A helical minibinder against ribosomal protein uL22

A lone tyrosine, on a loop beside strands rich in arginine and lysine, is the most distinctive residue of this site on the large ribosomal subunit protein uL22 from Parafrankia sp. All structures and outcomes described here were computed, and none was measured.

The target sequence: MADDLVDGLTRAGLPGAKATARYVHTSPTKARRVVDLVRGRSASEALDILRFAPQAASTDVYKVVASAVANAENNHNLDPATLWIGAAYVDEGPTLKRIRPRAQGRAYRIRKRTSHITVVVESREPVSTGAGARTTRRAR

The starting binder, 64 residues long: HDEEEINEIFDQIIEFMKEEGIKDITEDEVKNIFEVMFDDIDFSPEQKRRLYRRILREWRKLRQ

Predicted complex (target, then binder):
């Protein structure tokens, strides 16, 4: 949340990237249900799930996952094939108020809820079973 | 009368973006705000694209 990335590392200590979409036209409850489908999955699996999911919010979450992958690839030179969704969450955005014009009465407000959707991807490089088993990387 | 309503919504979008900070809003977020504020208006696709381009032009102008 507040410290999703520090010096290019996720909270798991892995190289990663994030993307946030603000003011998304979906309720936080609906967006969270979609985000829950993909948390902890590989980025490629998440995109496949979201591409075919029937929920309206899946299009929005798809875009955020794709953006996080693009950020990882373009800004940090990470291989998309190694990326996993290490964190995914929804914050409640501001409620936008729309004032309807007067017809023959008072103007009224229509309230429109928004969400902020965040996806953090991280690179989980396969550990080489030959060499990597003896070269521990646990001391960071 | 439809045009006057559209212009009022346009002004409300601009005012909201100013309140949030014009330079802190990305182009994708302008699109999101646009979709939220016009979700209950039945546009032709051409009208929607034209109005969206108008909002983008104003947002870009305000960023300067």
């Amino acid at each position: 949340m507040a410290d999703d990335l520090v010096d290019g590392l996720t909270r798991a200590g892995l190289p990663g990237a994030k993307a946030t979409a603000r003011y998304v036209h979906t309720s936080p409850t609906k967006a969270r249900r979609v985000v829950d489908l993909v948390r902890g999955r590989s980025a490629s699996e998440a995109l496949d799930i979201l591409r075919f999911a029937p929920q309206a919010a899946s299009t929005d979450v798809y875009k955020v996952v794709a953006s996080a992958v693009a950020n990882a690839e373009n800004n940090h030179n990470l291989d998309p094939a190694t990326l996993w969704i290490g964190a995914a969450y929804v914050d409640e955005g501001p409620t936008l108020k729309r004032i309807r014009p007067r017809a023959q009465g008072r103007a009224y407000r229509i309230r429109k809820r928004t969400s902020h959707i965040t996806v953090v991807v991280e690179s989980r490089e396969p550990v080489s079973t030959g060499a990597g088993a003896r070269t521990t990387r646990r001391a960071r | 009368h439809d045009e006057e309503e559209i212009n009022e919504i346009f002004d409300q979008i601009i005012e909201f973006m100013k309140e949030e900070g014009i330079k802190d809003i990305t182009e994708d977020e302008v699109k999101n705000i646009f979709e939220v504020m016009f979700d209950d208006i039945d546009f032709s696709p051409e009208q929607k694209r034209r109005l969206y381009r108008r909002i983008l032009r104003e947002w870009r102008k305000l960023r300067q």

The tyrosine is the target's Y23. Binder residues F16, E20, E29, N32 and I33 gathered around it, while V36 and M37 lay against the target's L96. Binder E5, D39 and D40 formed salt bridges in the target's basic patch of R98, R100 and K112. Each trial made replacements in the reference, the best binder up to that point, and was compared with it.

Upon I9→G/D39→G/D40→P, the complex was predicted to form less readily. G9 lacked the side chain that had rested on target R98, and G39 gave up the hydrogen bond to target H25 and the salt bridge to K112. P40 lay against target R98 but could not reproduce the aspartate's salt bridges to R98, R100 and K112. Removing acids from so basic a surface probably contributed.

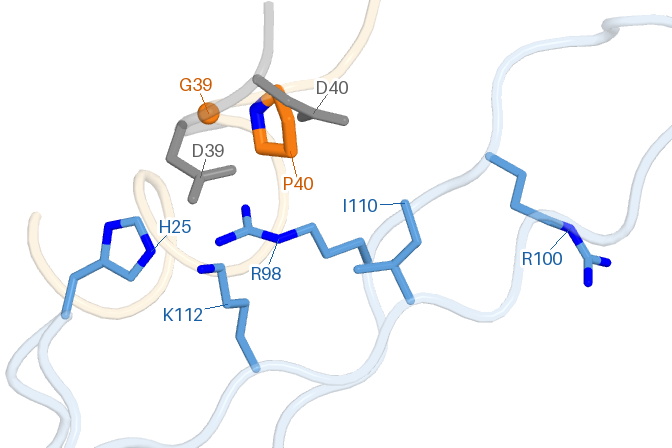
Binder D40→P and D39→G near target H25, R98, R100 and K112, with old side chains gray, new ones orange and target residues blue. Only one of the repeated predictions is pictured each time, with dashes for its possible hydrogen bonds; the description keeps to bonds found in a majority of the models.

With I9→F/F16→S/E29→A, predicted binding went down sharply. F16 had covered target Y23, P94 and L96, a nonpolar patch with which the small, polar serine made no lasting contact. A29 still touched target Y23 but lost the salt bridge to R22, and F9 only grazed R98. Either the lost ring or the lost charge could account for much of the drop.

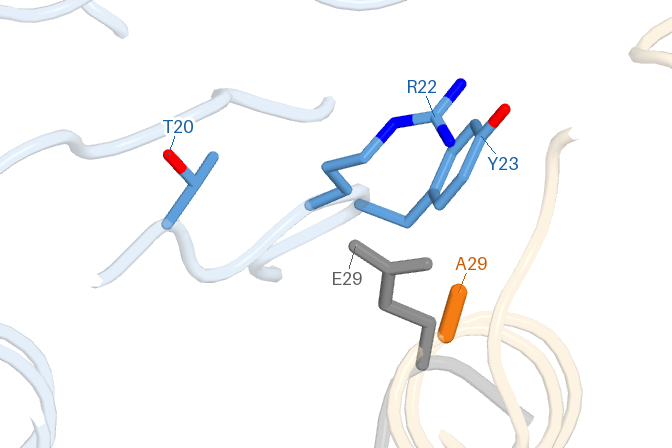
Binder E29→A beside target R22 and Y23.

Under Q12→D/E27→Q/R53→Q, the predicted affinity moved downward. Binder positions 27 and 53 had no persistent target contact before or after. Q12, however, had hydrogen-bonded to the backbone of target I99, and the shorter aspartate, which cannot donate such a bond, merely brushed that strand. The backbone hydrogen bonds from binder V36 and M37 also disappeared.

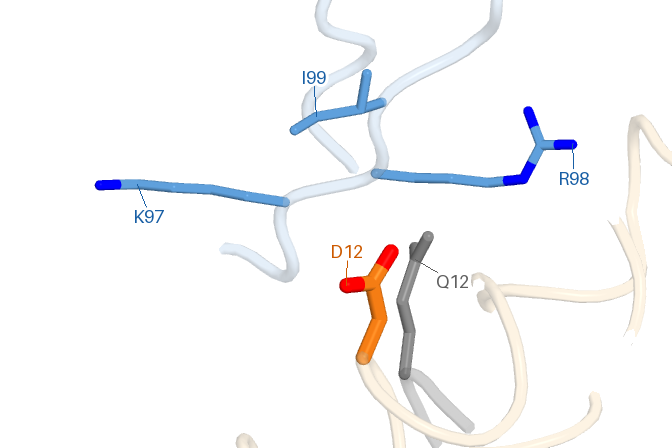
Binder Q12→D beside target K97, R98 and I99.

Upon E20→A/E35→Q, the modelled complex formed less readily. E20 had lain against target Y23 and hydrogen-bonded to it, whereas alanine hardly reached the ring. Position 35 was only marginally in touch with target H25 in either form, so the lost bond to the tyrosine seems the likelier cause.

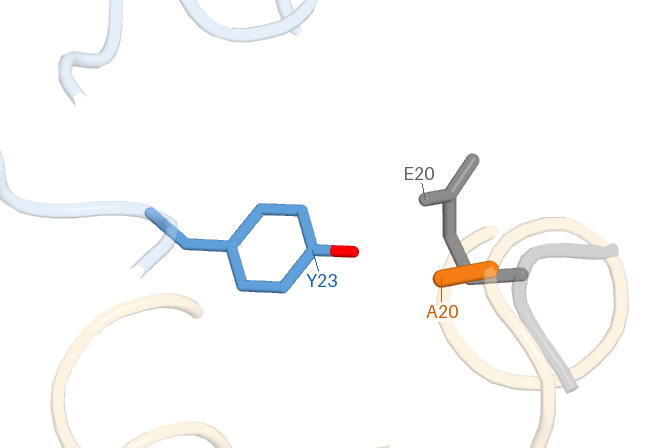
Binder E20→A beside target Y23.

With E8→W/E29→I, expected binding fell steeply. The variant could not be placed on the target with confidence, leaving no new contacts to read. E8 had only skimmed target P101, but E29 had paired with R22, which an isoleucine cannot do.

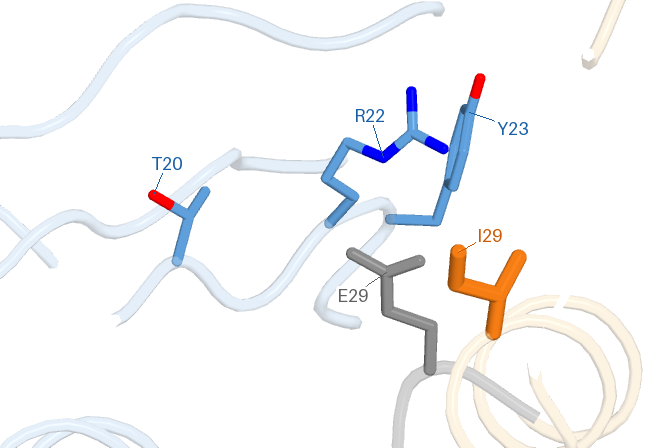
Binder E29→I, with target R22 and Y23.

Under E20→Q/E29→M, the computed affinity moved far downward, again without a reliable pose. Both replacements roughly preserved length while removing a negative charge, one beside target Y23 and the other beside R22. This suggests that reach alone was not enough around that loop.

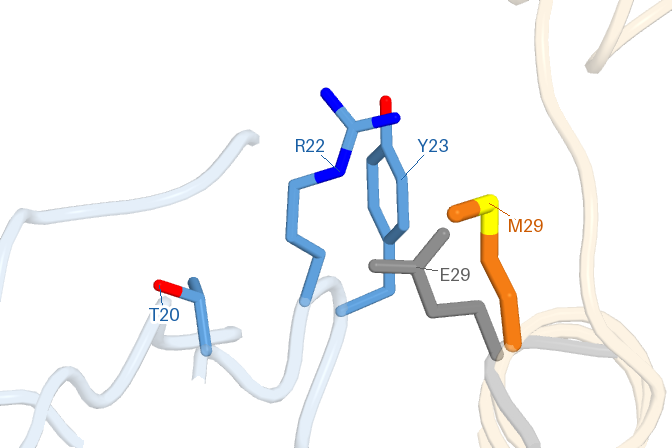
Binder E29→M, with target R22 and Y23.

Upon F16→Y/E29→V, the complex was predicted to form much less readily, and its arrangement was uncertain. Tyrosine added a hydroxyl to a ring that had sat on the target's nonpolar patch. Valine removed the partner of target R22 and is also a poor helix former, so the hydroxyl's own effect remained unknown.

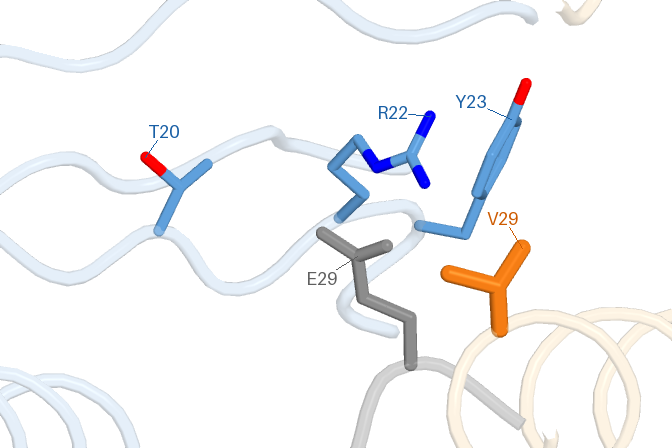
Binder E29→V, with target R22 and Y23.

With D24→P/D28→A/D39→S, predicted binding dropped heavily, and no dependable pose emerged. The backbone of D24, in the binder's first loop, had hydrogen-bonded to target R22; proline lacks an amide hydrogen and restricts the shape of a loop. D28 had made no regular target contact, while D39 had engaged target H25 and K112. This trial alone could not divide the loss among them.

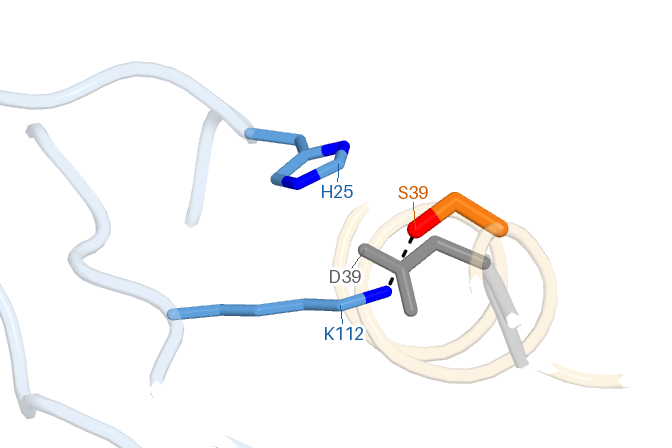
Binder D39→S, with target H25 and K112.

Under E5→Q/I9→Y/E35→Y, the predicted affinity hardly moved, and the reference was kept. Q5 lost the glutamate's salt bridge to target R98 and its contact with P101. Meanwhile Y9 both lay against R98 and hydrogen-bonded to it, and Y35 settled on target H25. The gains and losses may have cancelled.

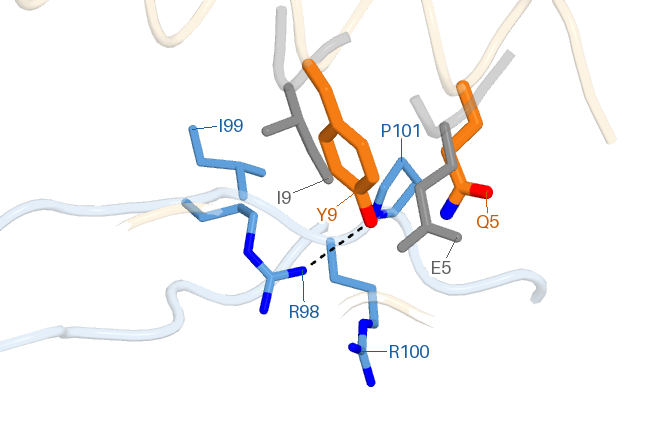
Binder I9→Y and E5→Q near target R98, I99, R100 and P101.

Upon N32→I/E35→F/I41→M, the modelled complex formed far less readily and had no trustworthy geometry. N32 had hydrogen-bonded to the backbone of target R22 while touching Y23 and V24, and an isoleucine side chain offers that backbone no polar partner. Positions 35 and 41 had been peripheral, which makes the asparagine the leading suspect.

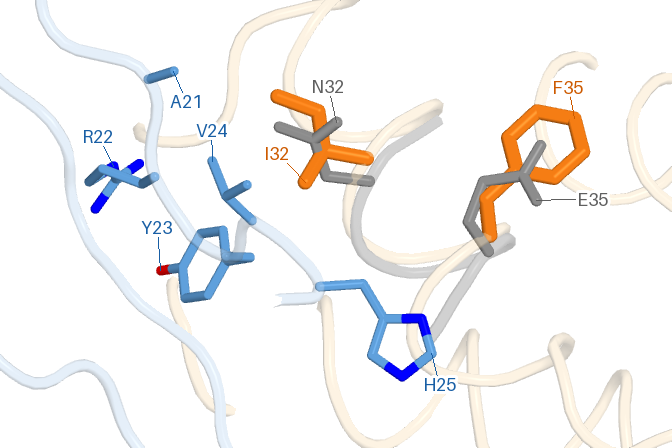
Binder N32→I and E35→F, laid onto the reference pose, near target R22, Y23, V24 and H25.

With E29→D/M37→Q, computed binding went down sharply. D29 retained the glutamate's contacts with target R22 and Y23, including the salt bridge. Q37 still touched target L96 but lost the methionine's packing and backbone hydrogen bond with R98, and binder E5 and I9 lost their hold on that arginine too. A polar amide may have been a poor substitute between a leucine and the aliphatic stem of an arginine.

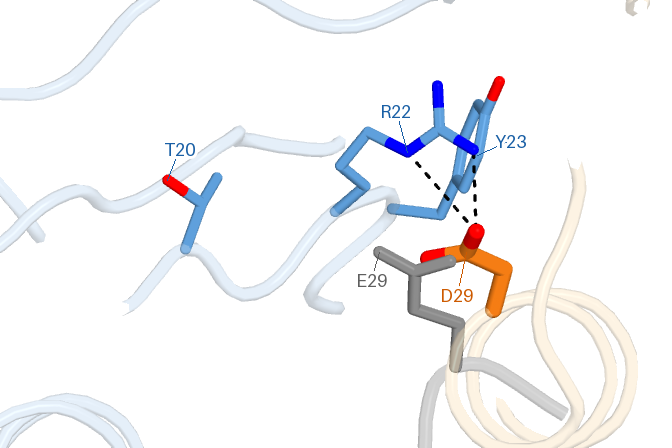
Binder E29→D beside target R22 and Y23.

Under I22→A/E29→D/I41→V, the predicted affinity moved upward, and this variant became the reference. D29 again preserved the salt bridge to target R22, which points to M37→Q as the trouble in the previous trial. Binder position 22 stayed clear of the target, and V41 grazed target R98 as the isoleucine had. No contact was gained, so the contacts do not explain the improvement.

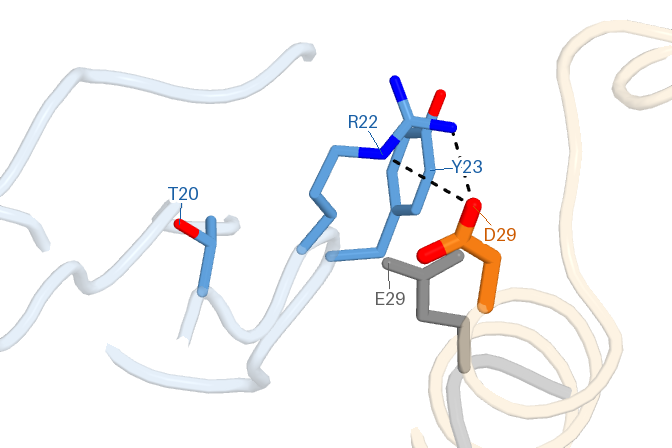
Binder E29→D, with target R22 and Y23.

Upon E5→W/E20→Y, the complex was expected to form far less readily. W5 spread across the target from R98 to P101 but forfeited the salt bridges that E5 made to R98 and R100 in the new reference. Y20 lay on target Y23 and P94 without the glutamate's hydrogen bond. Broader packing apparently did not repay the lost polar interactions.

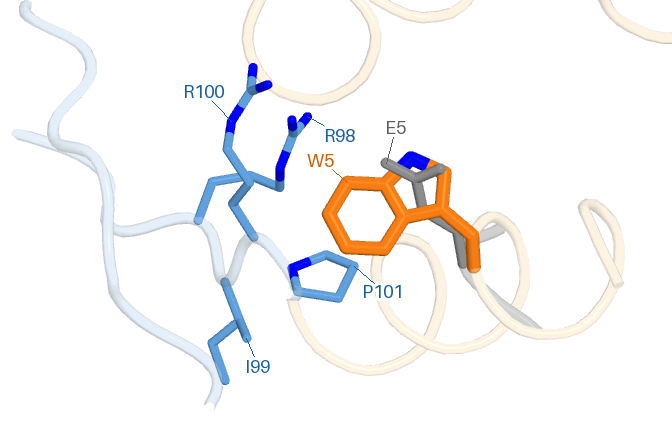
Binder E5→W beside target R98, I99, R100 and P101.

With D39→S/L51→A, predicted binding went up, and both replacements were carried into the reference. S39 exchanged the aspartate's contact with target H25 and salt bridge to K112 for a hydrogen bond to K112. Position 51, in the binder's third helix, had no sustained target contact either way, and neither replacement can be credited alone. Still, a charge at 39 was evidently dispensable, so the earlier loss with D24→P/D28→A/D39→S more likely came from the other replacements.

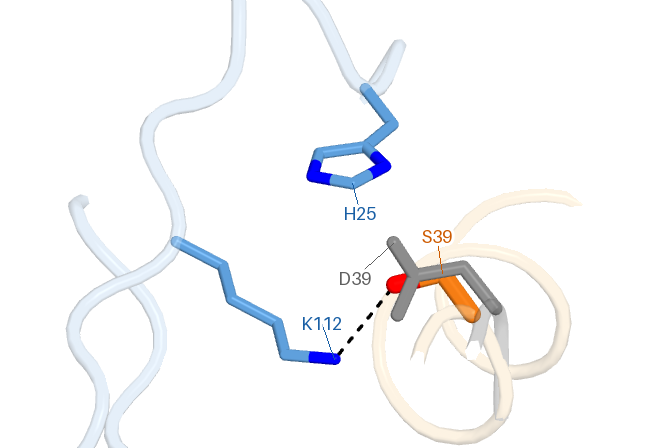
Binder D39→S beside target H25 and K112.

Under Q12→R/M37→I, the modelled affinity moved downward. R12 hydrogen-bonded to the backbone of target K97 instead of I99 and brought a positive charge to an already basic strand. I37 kept target L96 and made a backbone hydrogen bond to K112, but, like glutamine before it, lost contact with R98. Methionine's long, flexible, nonpolar chain may be what let it span L96 and R98.

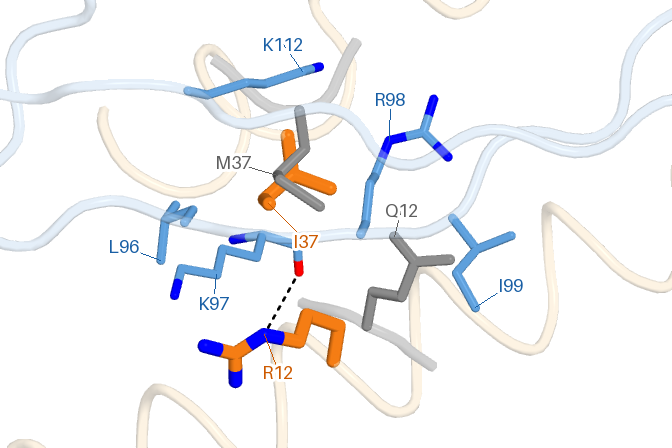
Binder M37→I and Q12→R near target L96, K97, R98, I99 and K112.

Upon F16→D/D29→N, the complex was predicted to form much less readily. D16 put a charge where the ring had covered target Y23, P94 and L96, and scarcely touched even L96. N29 kept its packing against target R22 and Y23, but an ordinary hydrogen bond took the place of the salt bridge. Both changes plausibly cost something.

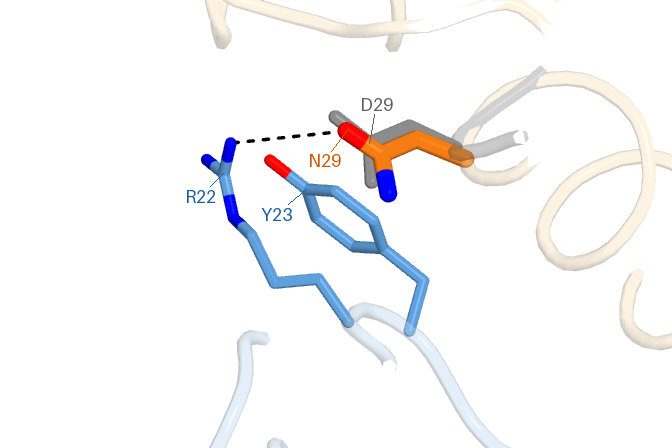
Binder D29→N beside target R22 and Y23.

With I9→E/E20→L/D29→Q, expected binding fell steeply, and the binder's placement was unresolved. Leucine could not supply E20's hydrogen bond to target Y23, nor glutamine D29's charge beside R22. An acid at 9, where isoleucine had rested on target R98, might look complementary, but any benefit was hidden in this combination.

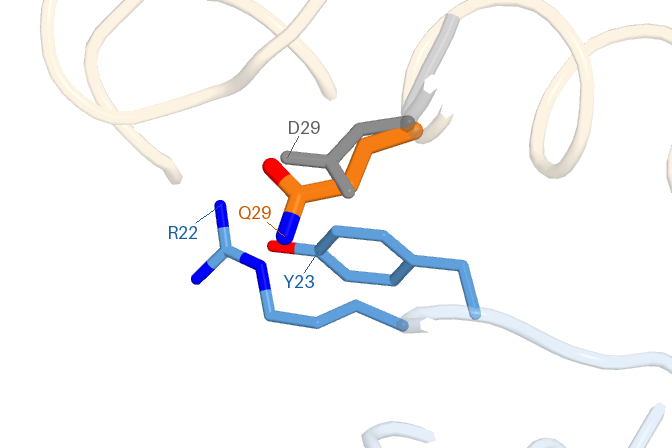
Binder D29→Q, laid onto the reference pose, near target R22 and Y23.

Under F16→V/N32→Y, the computed affinity moved far downward, with no credible pose to inspect. Valine was probably too small to cover the target's nonpolar patch. Tyrosine, for its part, is much bulkier than the asparagine that had tucked against target Y23 and bonded to the backbone of R22.

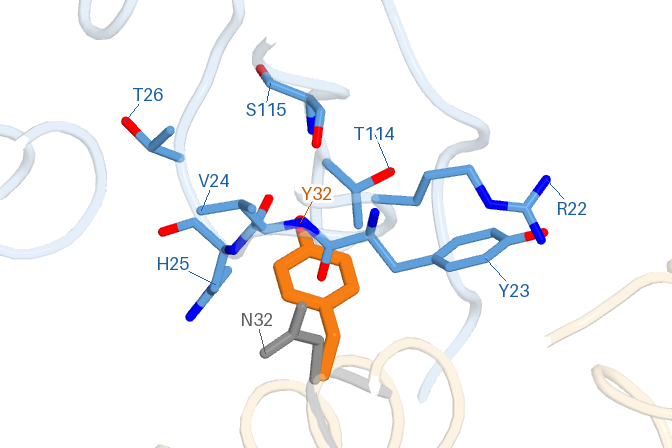
Binder N32→Y, laid onto the reference pose, near target R22, Y23, V24, H25 and T114.

Upon Q12→M/E20→D/I25→T, the modelled complex formed far less readily. M12 packed against target R98 and I99 but lost the glutamine's hydrogen bond to the I99 backbone. D20 kept its charge yet no longer held target Y23, suggesting that length mattered here. Binder position 25 remained at the fringe of the interface.

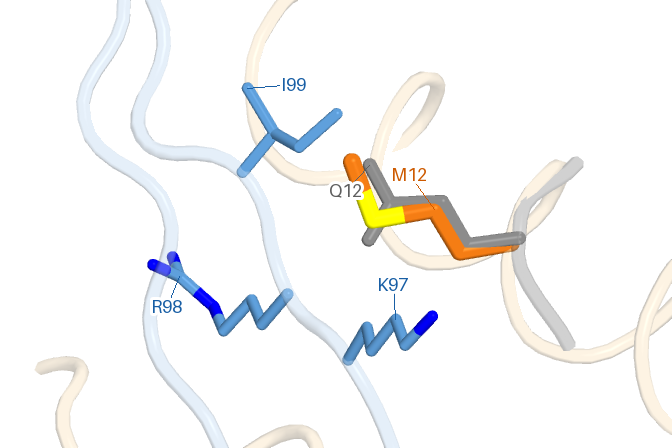
Binder Q12→M beside target K97, R98 and I99.

The best design overall was the reference carrying I22→A/E29→D/D39→S/I41→V/L51→A. Its predicted interface was confident and ranked far above that of the starting binder.

The final sequence: HDEEEINEIFDQIIEFMKEEGAKDITEDDVKNIFEVMFSDVDFSPEQKRRAYRRILREWRKLRQ

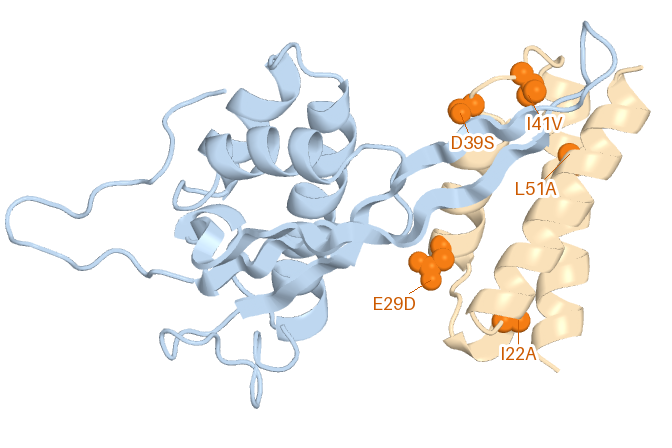
The whole final complex, with the target pale blue, the binder pale orange and side chains that differ from the start as orange spheres.

Since replacements always came in groups, the preferences at single positions are inferences. Around target Y23, the predictions favor phenylalanine at binder position 16 to cover the nonpolar patch, a full-length glutamate at 20 to hydrogen-bond to the tyrosine, and asparagine at 32 to reach the backbone of R22. They favor an acid at 29, facing target R22: aspartate and glutamate both served, while every variant with a neutral residue there fared far worse.

Along the target's strands, the predictions favor glutamine at binder position 12 for the backbone of I99, and methionine at 37 across L96 and R98. The acids at 40 and, less strictly, 5 suited the basic patch, whereas serine sufficed at 39. Binder I33 and V36 provided nonpolar packing but were never varied. The changes to avoid, by these predictions, are shrinking the ring at 16, neutralizing 29, putting proline in the contacting loops, and trading well-placed hydrogen bonds for hydrophobic bulk.